# Shaping a minibinder against an acylphosphatase

The target is an acylphosphatase, a small enzyme that hydrolyzes acyl phosphates, from an unclassified Limosilactobacillus.

Target sequence: MLNYHFHVYGRVQGVGFRGTVYYTATKLGLTGFVRNENDGSVYIEIQGSAKAMQKFSDQLDRGMTPYARISKIEKTSGQLTDYRAFTIEY

Starting binder, 89 residues: MSREELEEAFEKLARILKEVLDVDEVDEYREGAGGLPPSSGLYMFQYDIDGVPVTVFVFADGEVEISSSLEITEEELERLLREIREALR

Co-folded model of the target and the binder:
């Protein structure tokens, strides 16, 4: 079980990024949340198996959505947390 | 949103896409897992336009976002987002 926190910078709000993160994480059985930040970035906490996490990370590295333009991703390891599902936070 | 309201939304958004983008056909792609709980706050509407997938996300706070590789102008995108927000109020 892995837990990662991602801060994603660039043209990443308003382009379907949050919805695609939610959909992808849910399909992979990952838990956590995604949130738009006031500085224009997107913040993600995501938790699950190493196999599912690798698939999620691969999609993130490819840009997640066609309209998004990622300039930087900051990734840190987090502590395992009792998430019940993957959600969108506001 | 009820099943009836969801079906009406699918059709309404398809008409908006067709009109704003000036395309002949907008095909609806209704996946079986599209029913998200209202409290989760996300609805997904999936379409195909000339073989290109278009996904419309509608969030609990009323925001609308579109994901696609379809080439559209920023003016078309702004108009789509505005009209979709209005249609779903």
């Amino acid at each position: 079980m892995l837990n990662y926190h991602f801060h994603v910078y660039g043209r990443v709000q308003g382009v379907g990024f949050r919805g695609t993160v939610y959909y992808t994480a849910t399909k992979l059985g990952l838990t956590g949340f995604v949130r738009n930040e006031n500085d224009g970035s997107v913040y993600i906490e995501i938790q699950g198996s190493a196999k599912a996490m690798q698939k999620f990370s691969d999609q993130l590295d490819r840009g997640m959505t066609p309209y998004a333009r990622i300039s930087k991703i900051e990734k840190t390891s987090g502590q395992l947390t009792d998430y019940r599902a993957f959600t969108i936070e506001y | 949103m009820s099943r009836e309201e969801l079906e009406e939304a699918f059709e309404k958004l398809a008409r908006i896409l067709k009109e704003v983008l000036d395309v002949d056909e907008v095909d609806e792609y209704r996946e079986g897992a599209g029913g998200l709980p209202p409290s989760s706050g996300l609805y997904m509407f999936q379409y195909d336009i000339d073989g290109v997938p278009v996904t419309v996300f509608v969030f609990a706070d009323g925001e609308v976002e579109i994901s696609s590789s379809l080439e559209i102008t920023e003016e078309e995108l702004e108009r789509l987002l505005r009209e979709i927000r209005e249609a779903l109020r």

The site comprises the target's loop from R11 to G16, the following helix through Y23, a loop at T65 to Y67, and I88 and Y90 at the chain's end. Target residues are marked "target" below; all others are the binder's.

None of these binders has been made or assayed, so structures and outcomes alike are computed. Each variant is built on the template, the best design so far, and compared with it.

## The strand facing the target's helix

Problem: Would the F59W variant bind more weakly than the template, or more strongly?

Solution: Far more weakly, the prediction says. F59, on strand 3, rests against target R18, G19, I88 and Y90. With tryptophan, no reliable complex emerges, which suggests that the double ring is too large for this space.

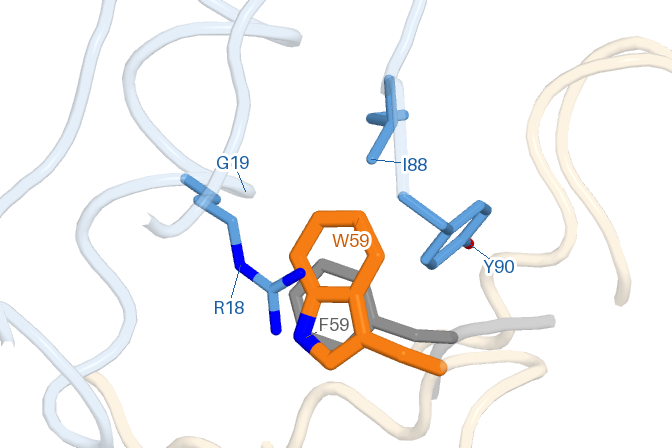
F59W beside target R18, G19, I88 and Y90, with the old side chain gray, the new one orange and target residues blue. Dashes in these pictures mark polar contacts in a single prediction; a bond that most other predictions lack is treated as absent in the text.

Problem: What's the likely effect of F59Y?

Solution: A predicted gain in binding. Tyrosine keeps phenylalanine's contacts and adds a hydrogen bond to the backbone of target G19. Its hydroxyl probably anchors a ring that already fits. Y59 joins the template.

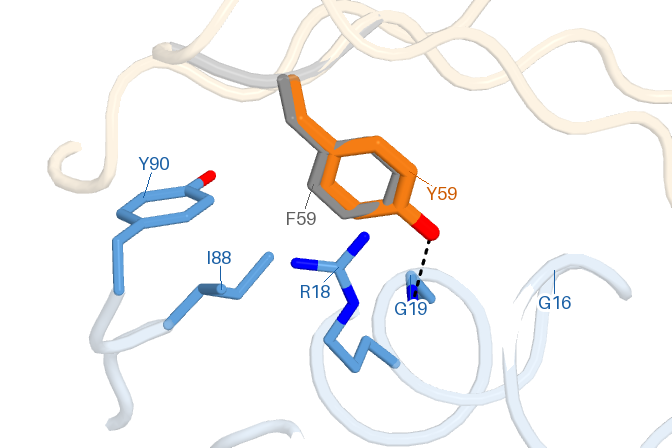
F59Y among target G16, R18, G19, I88 and Y90.

## The flanking loops

Problem: Would you keep the S69T variant or drop it?

Solution: Drop it; predicted binding suffers. Either loop residue touches target P66. Elsewhere, S68 and I72 gain contact with target Y67 while F57 loses target T20, so the branched side chain may shift how the binder sits.

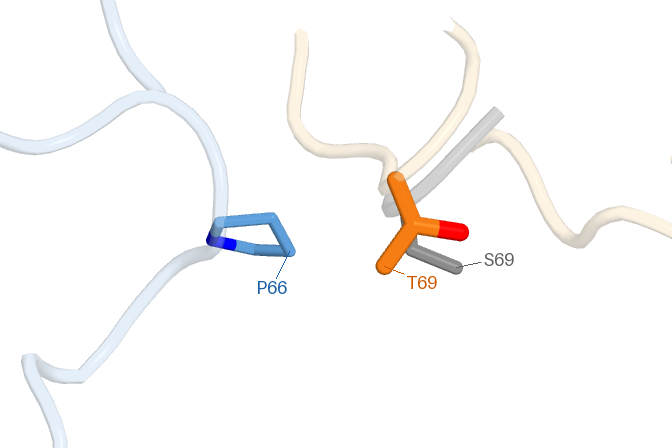
S69T next to target P66.

Problem: Does P38I damage binding to the target?

Solution: It does; modelled binding weakens. Proline has no lasting target contact, whereas isoleucine reaches target Y22. That added contact does not explain the loss; perhaps the loop needs proline's rigidity.

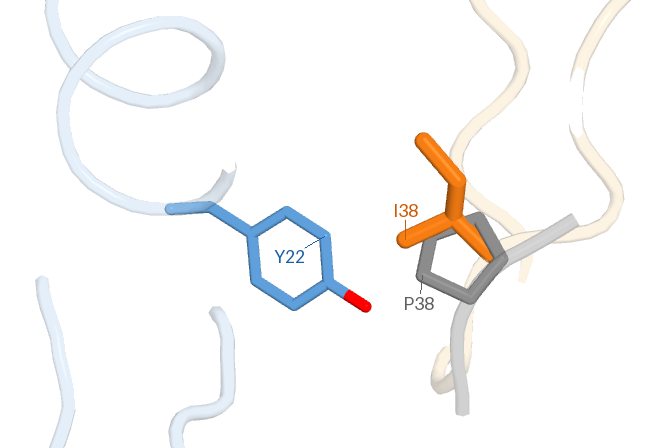
P38I next to target Y22.

## Across strands 3 and 4

Problem: If the template acquires F57Y and E65R, which way does binding move?

Solution: Sharply downward, by prediction. F57 lies against target G16, G19 and T20. E65, on strand 4, hydrogen-bonds to the backbone of target G14 and G16 and forms a salt bridge with target R18. The variant cannot be placed reliably. Putting a positive charge beside target R18 is a plausible cause, though F57Y may contribute.

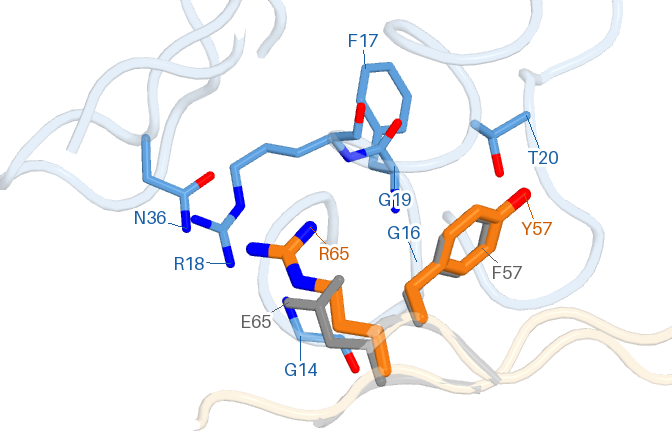
F57Y and E65R laid onto the template's pose, near target G14, G16, R18, G19 and T20.

Problem: Is the variant with A60N and E63D worse at binding than the template?

Solution: Yes, it is predicted to be worse. N60 preserves alanine's packing and backbone hydrogen bond with target Y90. D63 forms a salt bridge with target R18, which E63 only grazes, and S68 gains contact with target Y67. These contacts leave the loss unexplained.

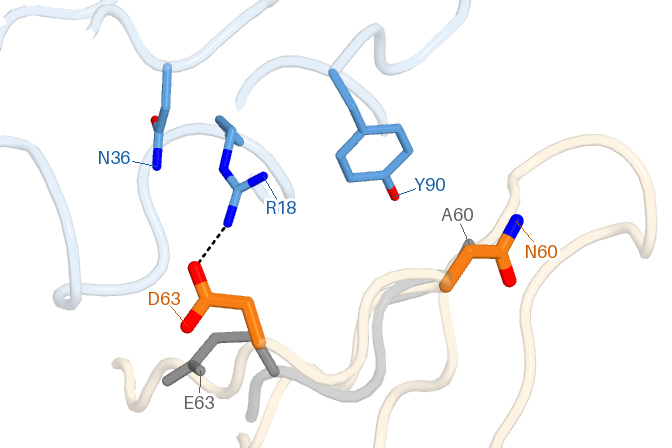
A60N and E63D with target R18, N36 and Y90.

Problem: Would the E65F variant bind more weakly or more strongly?

Solution: Much more weakly, as modelled, with no dependable bound arrangement. Phenylalanine can supply neither glutamate's hydrogen bonds to the target's glycine-rich loop nor its charge pairing with target R18, which likely explains the loss.

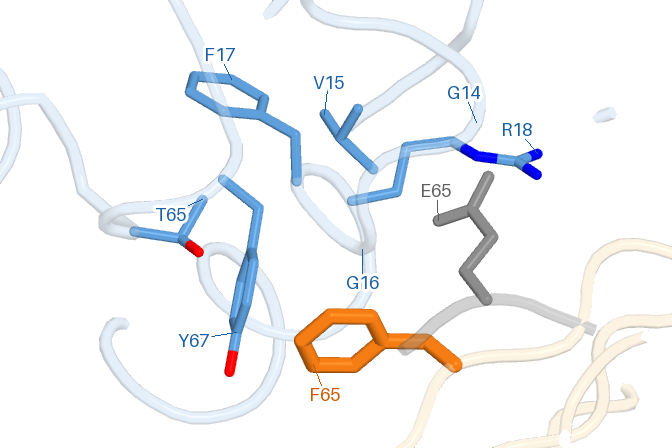
E65F beside target G14 through R18, T65 and Y67.

Problem: What's the likely effect of I66V?

Solution: A computed loss in binding. I66 skims target V15, G16 and Y67; valine no longer reaches target G16, although S68 and I72 settle against target Y67. Such marginal contacts explain little, but a smaller side chain may support strand 4 less well.

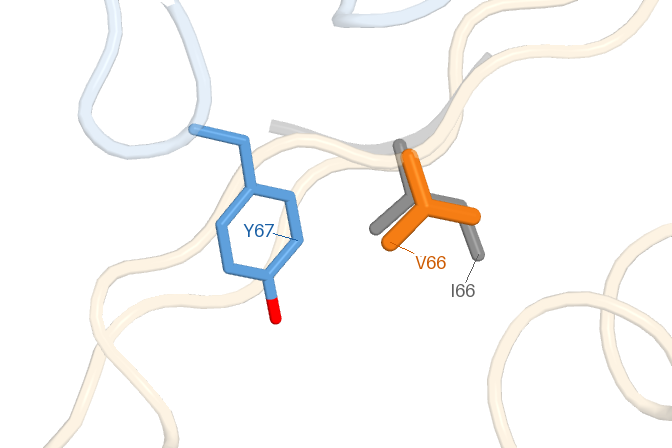
I66V near target Y67.

Problem: Would you keep or drop the variant with F57H and A60Q?

Solution: Drop it; binding is expected to suffer. H57 holds target G16 and G19 but loses target T20. Q60 still touches target Y90 but lacks alanine's backbone hydrogen bond. Either loss could matter, and new contacts from S67 to target T65 and S68 to target Y67 apparently do not compensate.

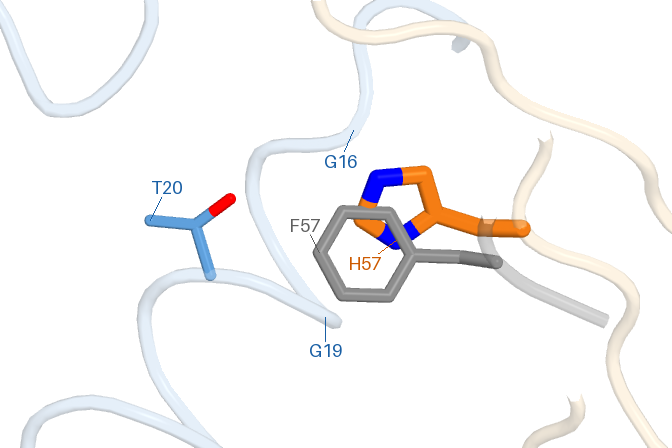
F57H with target G16, G19 and T20.

Problem: Does S67V damage binding?

Solution: It doesn't; predicted binding improves. Serine, on strand 4, only brushes target V15, T20, T65 and P66, while valine sits against target G16 and T65. Valine suits strands and probably fills the gap better. Meanwhile, P37 gains contact with target Y22 and F57 loses target G16. V67 joins the template.

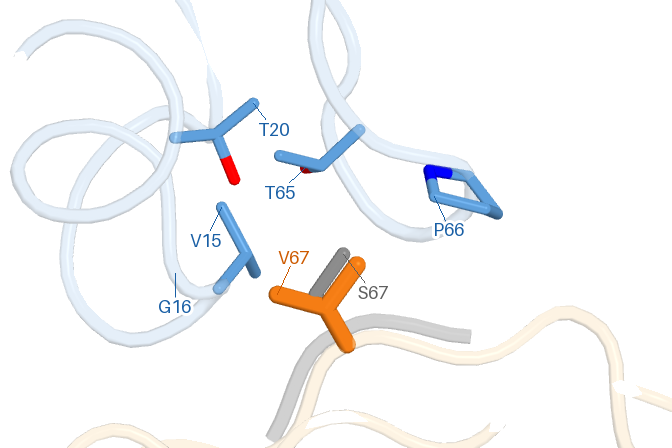
S67V among target V15, G16, T20, T65 and P66.

## Around the target's glycine-rich loop

Problem: If the template takes on E65Q and S68L, where does binding go?

Solution: Steeply downward, in the prediction, and no trustworthy complex forms. Glutamine has glutamate's size but lacks the charge to pair with target R18. S68 makes a backbone hydrogen bond with target Y67 that leucine might disturb, so the cause could be shared.

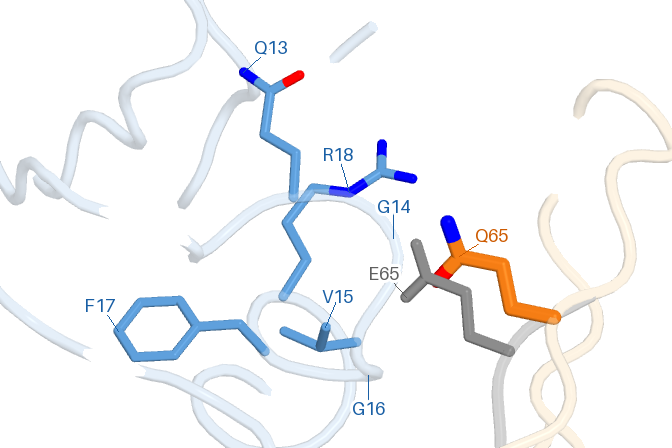
E65Q beside target Q13 through R18.

Problem: Is the E65W variant worse at binding than the template?

Solution: Yes, far worse, as computed, with no convincing placement on the target. A bulky ring replaces the carboxylate that engages target G14, G16 and R18, and it probably cannot satisfy those polar partners.

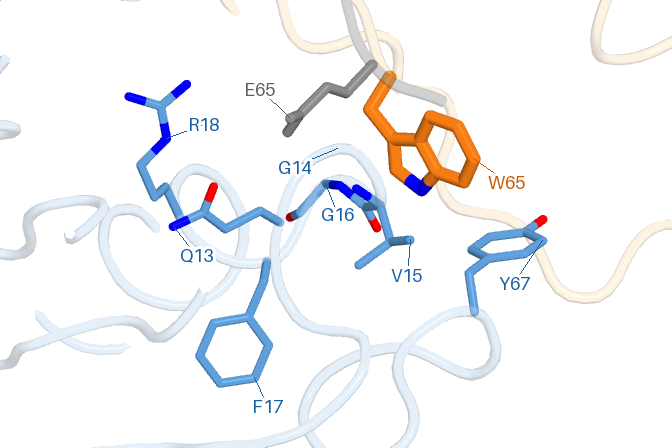
E65W beside target Q13 through R18 and Y67.

Problem: Would the variant with S40F and E65Y bind more weakly or more strongly?

Solution: Far more weakly, by prediction, and its position becomes uncertain. S40 touches target Y22 from a loop, where phenylalanine might crowd. Tyrosine at 65 offers a hydroxyl but no negative charge. The loss resembles those of other rings at 65, though the two replacements are not separated.

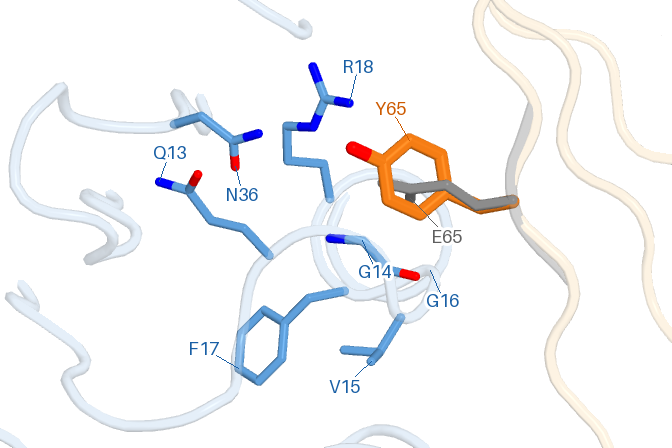
E65Y laid onto the template's pose, near target Q13 through R18 and N36.

Problem: What's the likely effect of E28V with I66L?

Solution: A modelled gain in binding. Position 28, on strand 1, has no persistent target contact before or after. L66 grazes target V15 and Y67 as isoleucine does, and now target G16 too. The contacts do not account for the gain, and neither replacement can take sole credit. Both join the template.

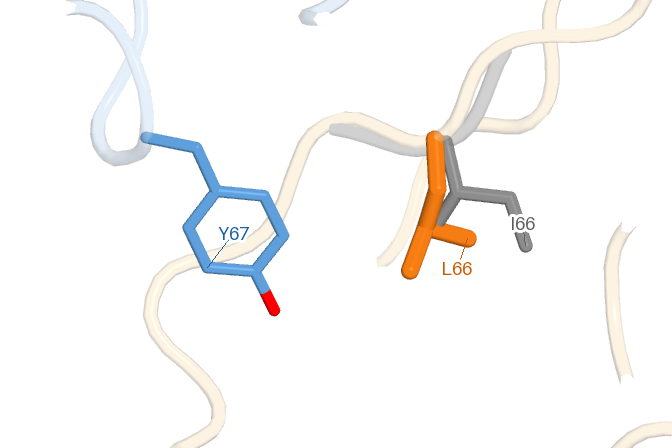
I66L near target Y67.

Problem: Would you keep or drop the variant with F57R and E65R?

Solution: Drop it; predicted binding suffers greatly, with no credible complex. F57 gives up a ring that covers target G19 and T20, and E65 gives up its carboxylate. Two added positive charges near target R18 are probably repelled.

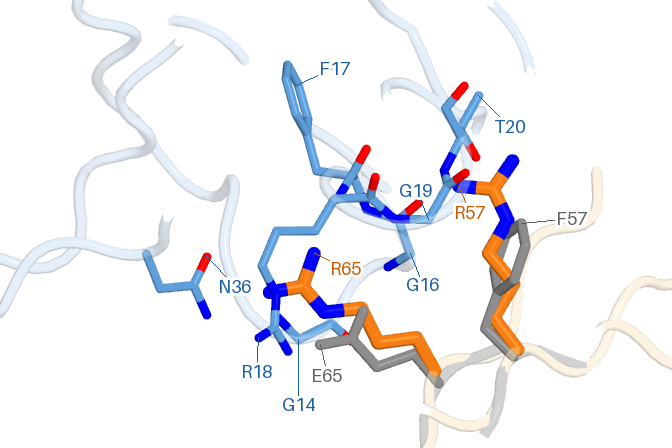
F57R and E65R laid onto the template's pose, near target G14, G16, R18, G19 and T20.

Problem: Do E65D and S69V together damage binding?

Solution: They do; computed binding suffers badly. The shorter aspartate still touches the target's loop and hydrogen-bonds to target G16, but loses the bond to target G14 and the salt bridge to target R18. V69 stays against target P66, L66 and I72 settle onto target Y67, and S40 loses target Y22. Reach may matter as well as charge at 65, although valine, branched like threonine, could also hurt at 69.

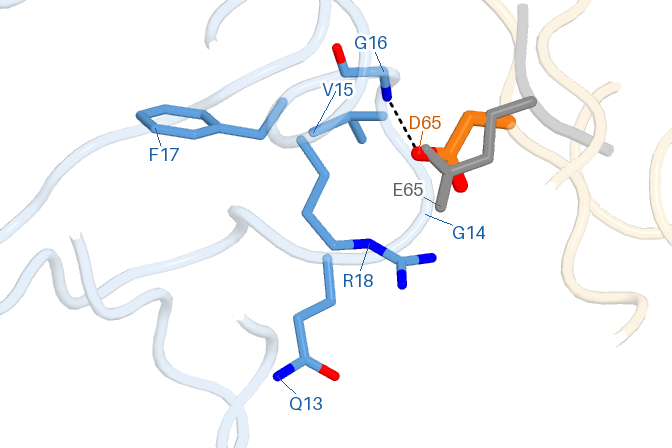
E65D beside target Q13 through R18.

## The outer surface and the interface rim

Problem: If the template acquires D24E, which way does binding move?

Solution: Probably nowhere; the prediction stays about flat. Neither loop residue holds a target contact, and the charge is unchanged. The template retains D24.

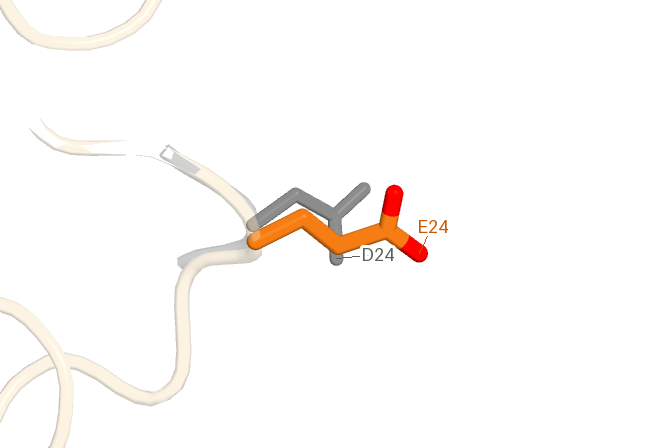
D24E, with no target residue close enough to draw.

Problem: Is the K18A variant worse at binding than the template?

Solution: No, it is predicted to be roughly equivalent. Neither lysine nor alanine engages the target from this spot on helix 1. The template retains K18.

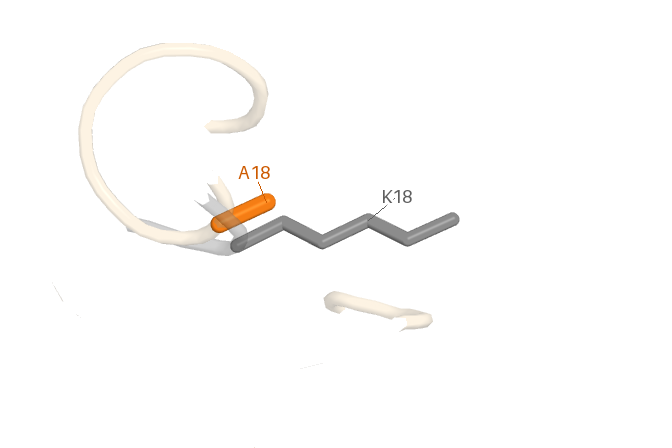
K18A, with no target residue close enough to draw.

Problem: Would the variant with L42W and L66M bind more weakly or more strongly?

Solution: Much more weakly, as modelled, with no reliable bound structure. L42 nestles against target Y22 and I88, where tryptophan may not fit. L66 touches the target only lightly, but a contribution from methionine cannot be excluded.

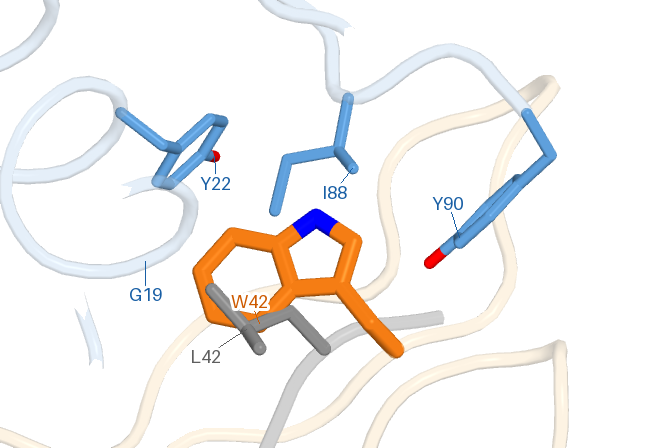
L42W among target G19, Y22, I88 and Y90.

## The whole interface

The best design carries E28V, F59Y, I66L and S67V. It is predicted to bind far better than the starting binder, with a confidently modelled interface.

Final sequence: MSREELEEAFEKLARILKEVLDVDEVDVYREGAGGLPPSSGLYMFQYDIDGVPVTVFVYADGEVELVSSLEITEEELERLLREIREALR

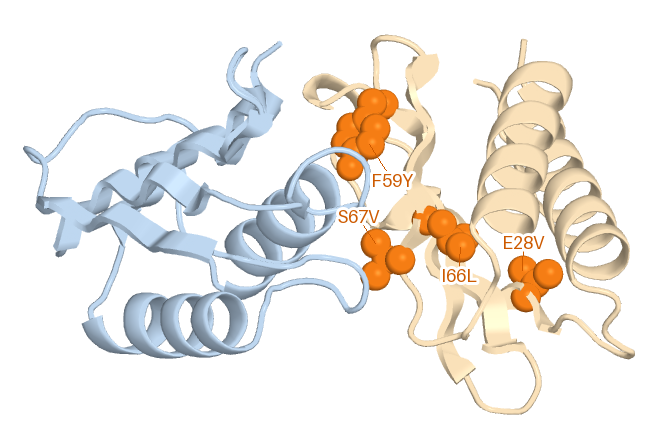
The final complex, with the target pale blue, the binder pale orange and the side chains that differ from the start as orange spheres.

The predictions favor glutamate at 65, apparently for the charge and reach to engage both target R18 and the backbone of target G14 and G16. They favor tyrosine at 59, which combines packing with a hydrogen bond to target G19, and a compact hydrophobic valine at 67.

Around these, F57 covers target G19 and T20, while L36, S40, L42 and M44 gather around target Y22 and Y23. A60 and L70 make backbone hydrogen bonds to target Y90 and Y67, respectively, and E63 and E74 pair with target R18 and R11. Leucine at 66 is favored in combination with valine at 28.

The predictions argue against replacing E65, putting tryptophan at 59, shrinking 66 to valine, branching the side chain at 69, or trading P38 for isoleucine. Polar replacements at 57 and 60 and large rings at 40 and 42 also look risky, though they appear only in paired changes. An extra contact alone does not ensure better predicted binding.